The target is the probable chemoreceptor glutamine deamidase CheD from Fusobacteriota, possibly a single domain of it.

Target sequence: MTDTIKVGMADYKVGENPSKIITLGLGSCVGITIYDKGKKIGGMAHIMLPKNTNPEKRSLKFADVAIEEMIEELLKKGSRLSGLEAKIAGGSQMFAFSSSDEKKSIGYRNAVAVKQILKELKINLIAEDTGGKFGRTIELDLSTGELKIKTIGHGEKYI

Starting minibinder: MKVEDKIKELEKRRFKSSAEFADFFIQVLEAAKEEMGDGDDGLLDKFLEFYKKNKDKLEQVQAFGEVLLVRLKRRLRFYLRRQ

All structures here, and all gains, losses and ties in binding, are computed estimates rather than measurements.

## Step 1: positions 25 and 66

The binder substitutions were F to W at position 25 and E to L at position 66. F25 only grazed target F95, while E66, in helix 4, lay against target G27, S28, M94 and F95 and hydrogen-bonded to S28.

The variant was predicted to bind far worse than the starting design and was dropped. It had no reliable pose. Leucine cannot make the glutamate's hydrogen bonds, a plausible cause, though the larger tryptophan may also have hurt.

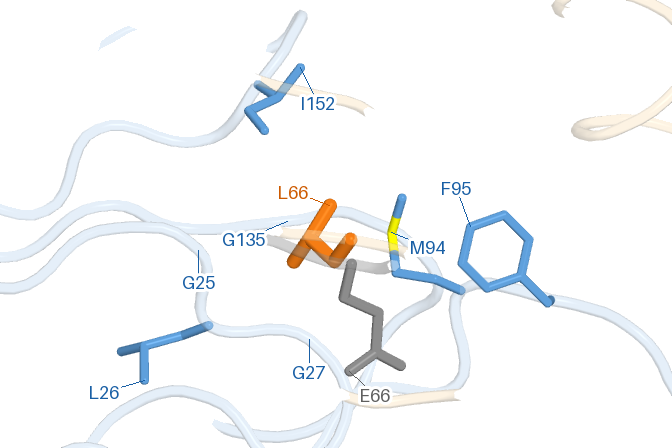
E to L at position 66, with the old side chain in gray, the new one in orange and target residues, including G27, M94 and F95, in blue. Dashes in these pictures mark polar contacts in a single prediction; some don't hold up in repeat predictions, and the text doesn't count them.

## Step 2: positions 21 and 73

Next came F to I at position 21 and K to M at position 73. From helix 2, F21 rested on target F95 and F97; K73 leaned on target I152.

Predicted binding fell sharply, so the starting design stayed. The complex could not be modelled with confidence. A branched isoleucine may fit poorly between those target rings, but the two substitutions were not separated.

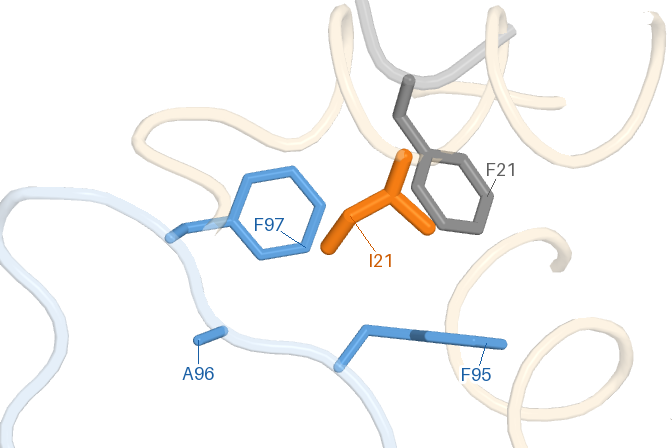
F to I at position 21, overlaid on the earlier pose, with target F95, A96 and F97.

## Step 3: positions 58 and 77

This step paired L to F at position 58 with R to E at position 77, both in helix 4. L58 contacted target F97, and R77 brushed target I152.

The pair was predicted to bind about as well as the starting design and was not kept. F58 still met F97, and E77 had no consistent target contact. Either hydrophobic side chain seemed adequate at 58.

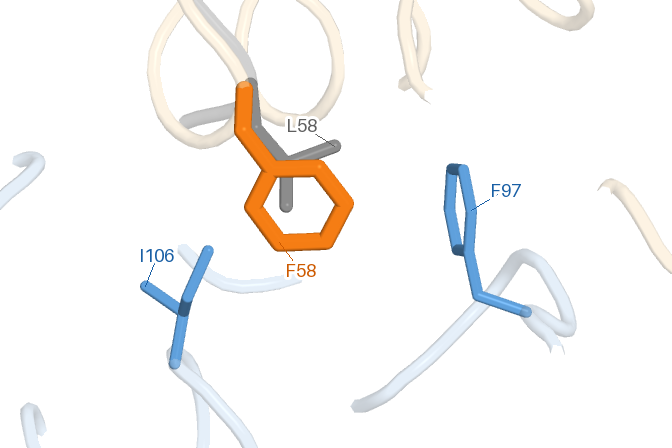
L to F at position 58, with target F97 and I106.

## Step 4: positions 49 and 62

The substitutions were E to D at position 49 and Q to R at position 62. E49, in helix 3, had no regular contact with the target. Q62, in helix 4, lightly touched target S28, F95, F97 and I106.

This design was predicted to bind better and became the current lead. D49 stayed off the interface, R62 settled against I106, and binder V70 gained contact with target G135. Arginine's long aliphatic stem may have helped cover I106, although its contribution was not isolated.

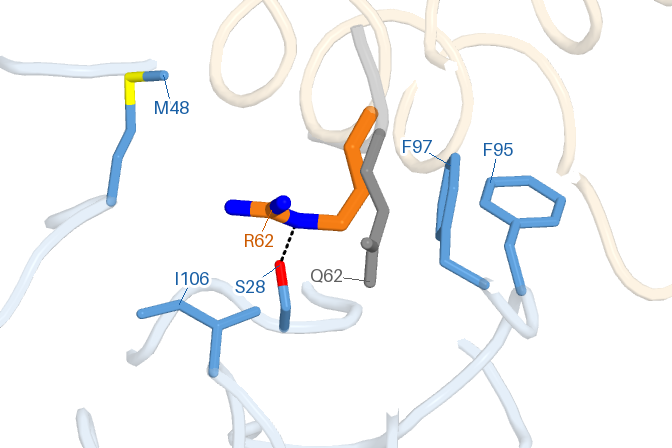
Q to R at position 62, with target S28, F95, F97 and I106.

## Step 5: positions 10 and 21

Here the binder received L to N at position 10 and F to R at position 21. L10, in helix 1, sat against target F95, and F21 against both F95 and F97.

The variant was predicted to bind much worse than the current lead and was discarded. No dependable pose emerged. Both substitutions put polar groups beside the target's aromatic rings, where burying them was probably costly.

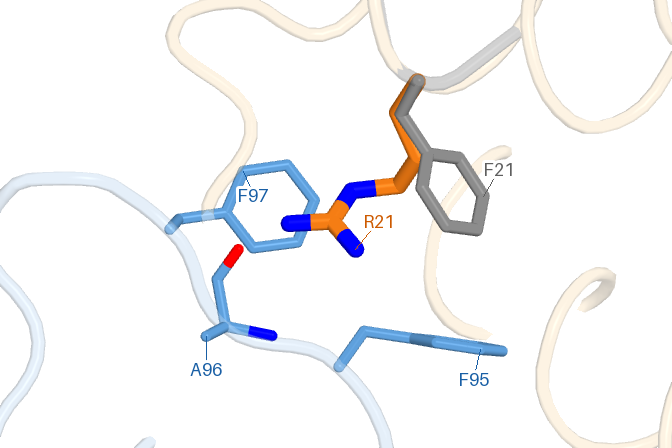
F to R at position 21, overlaid on the earlier pose, with target F95, A96 and F97.

## Step 6: positions 21 and 77

F to Y at position 21 was combined with R to T at position 77. F21 contacted target F95 and F97, while R77 skimmed target I152 and G153.

A large predicted loss in binding left the current lead in place. The binder's placement became uncertain. Tyrosine's hydroxyl may have been unwelcome in this hydrophobic cluster, and threonine may have weakened helix 4.

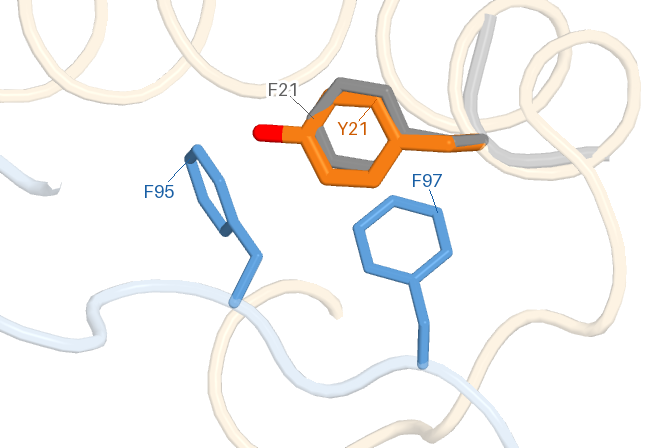
F to Y at position 21, overlaid on the earlier pose, with target F95 and F97.

## Step 7: positions 15 and 66

This step made F to M at position 15 and E to R at position 66. F15, in a binder loop, lay on target F97 and formed backbone hydrogen bonds with target A96 and S98. E66 hydrogen-bonded to target S28.

The pair was predicted to bind far worse and was set aside. There was no trustworthy pose. Arginine donates hydrogen bonds where glutamate accepts them, so it likely mismatched the site; losing the ring at 15 may have added to the damage.

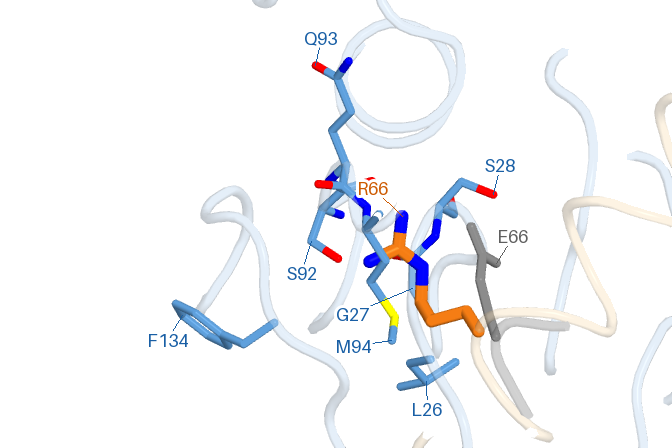
E to R at position 66, overlaid on the earlier pose, with target G27, S28, Q93 and M94.

## Step 8: positions 15 and 77

The substitutions were F to L at position 15 and R to H at position 77. F15 held the target's A96 to S98 stretch, and R77 was in faint contact with target I152 and G153.

Binding was predicted to be much worse, and the current lead stood. The model found no convincing pose. Since position 77 had tolerated glutamate, leucine was the likelier cause: the ring may help position the loop's backbone for hydrogen bonding.

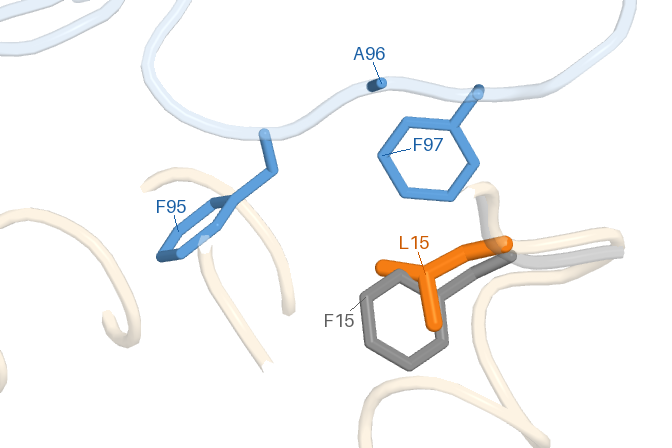
F to L at position 15, with target F95, A96 and F97.

## Step 9: positions 38 and 59

Next were D to E at position 38 and E to D at position 59. D38 sat in a loop without lasting target contact. E59, in helix 4, touched target L49 and formed a salt bridge with target K61.

This variant was predicted to bind far better and became the current lead. E38 remained off the interface, while D59 now contacted target I106 and paired with target R109. Binder F50 gained target M9, binder Q60 gained target M48 and L49, and binder V70 lost target G135. The rearranged contacts may explain the gain, but neither substitution could be credited alone.

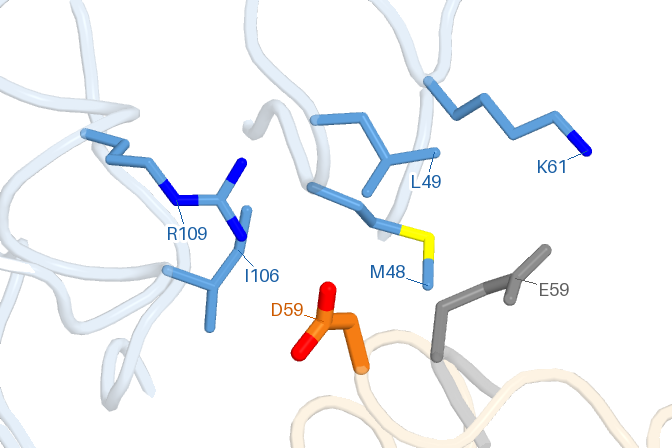
E to D at position 59, with target L49, K61, I106 and R109.

## Step 10: positions 15 and 65

F to Y at position 15 came with G to W at position 65. F15 contacted target F97 and bonded through its backbone to target A96 and S98. G65, in helix 4, only just reached target F95.

The design was predicted to bind far worse and was not kept. Y15 preserved the old contacts, and W65 merely grazed F95 and F97, so the contacts did not explain the loss. Crowding by tryptophan, where glycine had needed almost no room, was one possibility.

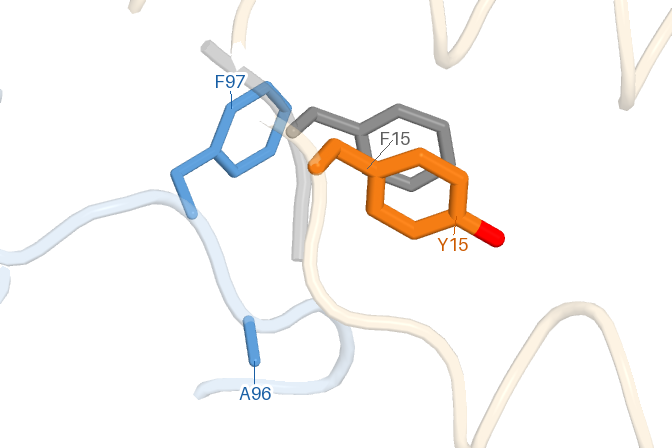
F to Y at position 15, with target A96 and F97.

## Step 11: positions 17 and 62

This step tried S to R at position 17 and R to K at position 62. S17, in a loop, brushed target F97, and R62 lay against target F97 and I106.

The variant was predicted to bind worse, leaving the current lead unchanged. R17 still only brushed F97. K62 contacted F95 and F97 but not I106, and binder E66 lost a hydrogen bond that the lead made to the backbone of target M94. That disturbance may have mattered, though either substitution could have caused it.

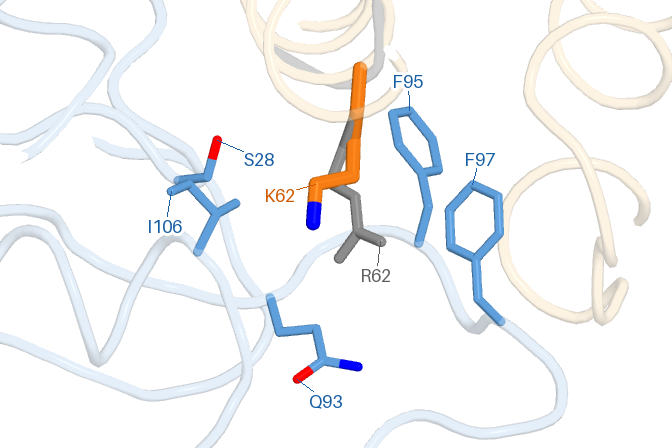
R to K at position 62, with target F95, F97 and I106.

## Step 12: positions 21 and 66

The binder took F to L at position 21 and E to V at position 66. F21 rested on target F95 and F97, and E66 hydrogen-bonded to target S28 and M94.

Predicted binding dropped steeply, and the variant was discarded. No pose could be assigned with confidence. Removing both an aromatic contact and a polar anchor probably left too little to hold the binder at this site.

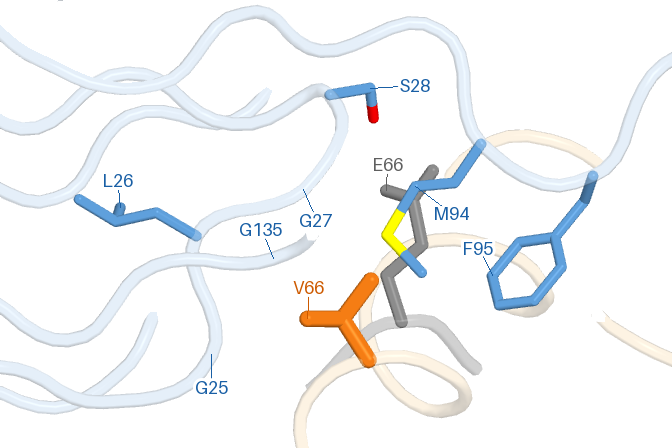
E to V at position 66, with target G27, S28, M94 and F95.

## Step 13: positions 21 and 66

The substitutions were F to Y at position 21 and E to M at position 66. As before, F21 met target F95 and F97, while E66 bonded to target S28 and M94.

This pair was predicted to bind about as well as the current lead, which was retained. The pose, however, was different: Y21 had no consistent target contact, and M66 lay against target L81 and K122. The tie therefore gave no evidence that the original site accepted either residue.

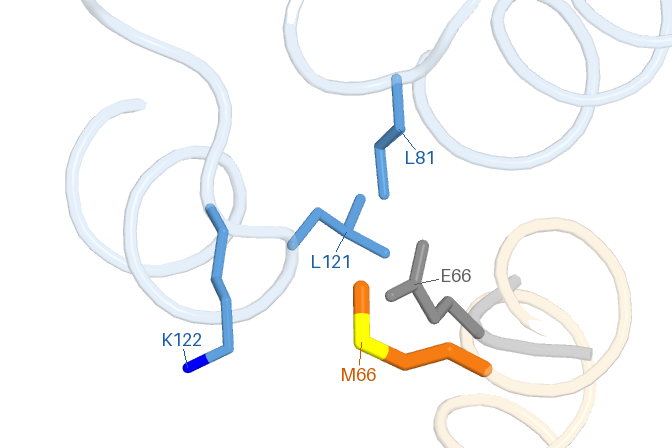
E to M at position 66, with the old binder overlaid on the new pose, near target L81, L121 and K122.

## Step 14: positions 14 and 62

R to K at position 14 was paired with R to S at position 62. R14, in a loop, contacted target A96 and S98 and hydrogen-bonded to the backbone of target F97. R62 lay against target F97 and I106.

The design was predicted to bind better and took over as the current lead. K14 kept A96 and S98 without the hydrogen bond, S62 kept F97, and binder V70 gained target M94. These contacts did not clearly account for the gain. Removing a positive charge from the region of target R109 may have helped, and a long side chain at 62 was evidently dispensable.

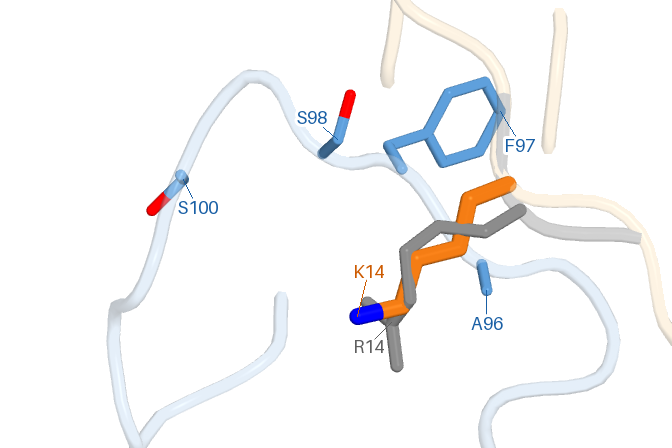
R to K at position 14, with target A96, F97 and S98.

## Step 15: positions 11 and 59

This step made E to I at position 11 and D to E at position 59. E11, in helix 1, grazed target M94. D59 contacted target I106 and formed a salt bridge with target R109.

Predicted binding was essentially unchanged, so the current lead stayed. I11 still only grazed M94, E59 kept both of the aspartate's partners, and binder V70 traded target M94 for I152. Either acid could apparently reach R109, which argued against side-chain length alone explaining step 9.

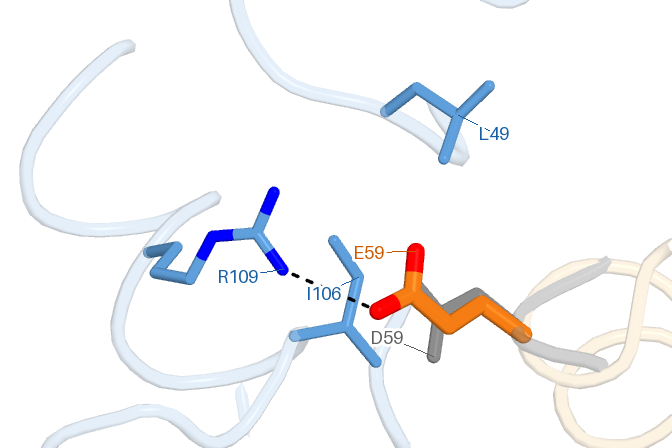
D to E at position 59, with target L49, I106 and R109.

## Step 16: positions 5 and 77

Next came D to E at position 5 and R to E at position 77. D5, in helix 1, had no persistent target contact, and R77 skimmed target I152 and G153.

The variant was predicted to bind about equally well and was not carried forward. E5 stayed off the interface, and E77 made the same faint contacts. As in step 3, charge seemed to matter little at this edge.

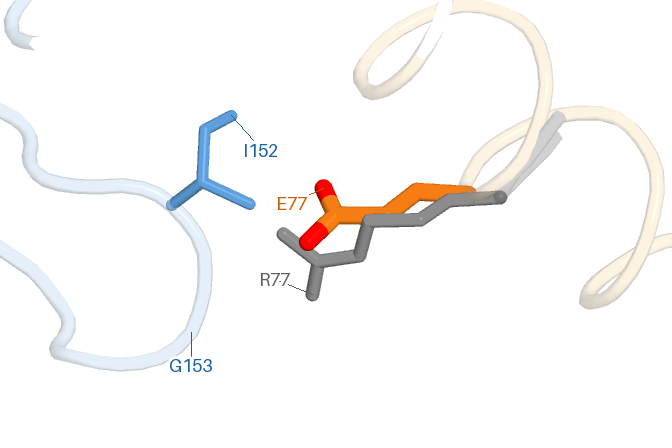
R to E at position 77, with target I152 and G153.

## Step 17: positions 66 and 74

The substitutions were E to H at position 66 and R to M at position 74. E66 hydrogen-bonded to target S28 and M94, while R74, further along helix 4, lightly touched target I152.

The pair was predicted to bind far worse and was dropped. It gave no reliable pose. Histidine probably could not reproduce the carboxylate's hydrogen bonds, although an effect from position 74 was not excluded.

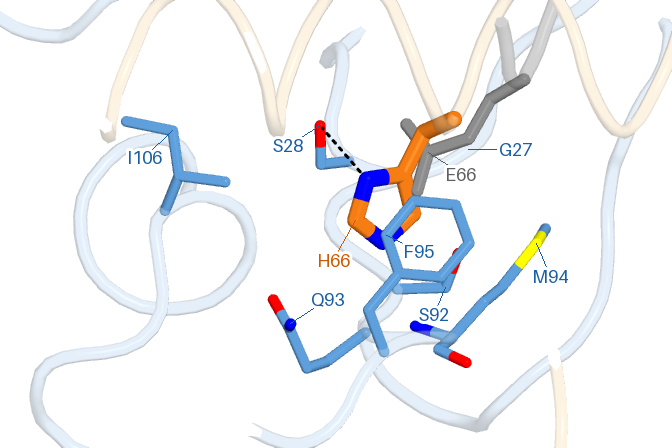
E to H at position 66, with target G27, S28, M94 and F95.

## What the predictions favor

The best design came from step 14 and was predicted to bind far better than the start, with a confidently modelled interface. It carried R to K at position 14, D to E at position 38, E to D at position 49, E to D at position 59 and Q to S at position 62.

Final sequence: MKVEDKIKELEKRKFKSSAEFADFFIQVLEAAKEEMGEGDDGLLDKFLDFYKKNKDKLDQVSAFGEVLLVRLKRRLRFYLRRQ

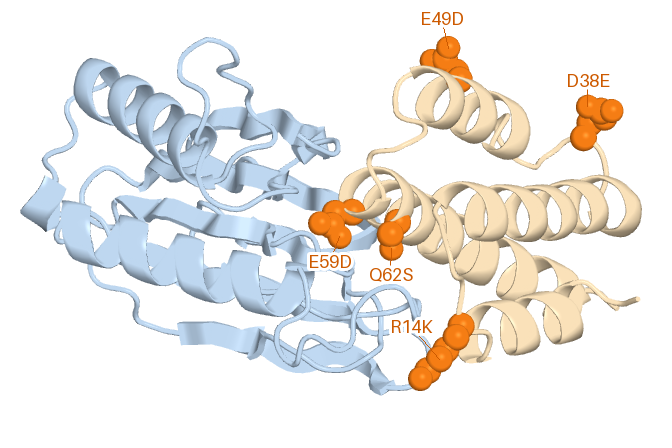
The final complex, with the target in pale blue, the binder in pale orange and side chains that differ from the start as orange spheres.

Substitutions always came in pairs, so single-position preferences remain inferences. The predictions favored hydrophobic cover for target F95 and F97, supplied by binder L10, F15, F21, L58 and L69, with phenylalanine preferred at 15 and 21 and the backbone at 15 bonded to target A96 and S98. They also favored glutamate at 66, hydrogen-bonded to target S28 and M94; every variant replacing it lost its pose or moved elsewhere.

Around that center, either acid at binder position 59 could pair with target R109, and a small serine served at 62. Binder F50 and F64 covered target M9, Q60 met target M48, L49 and K61, V67 and V70 lay over target G25, and K73 rested on target I152.

At this site, the predictions argued against replacing E66, F15 or F21, even conservatively, and more tentatively against polar residues at 10 or tryptophan at 25 or 65.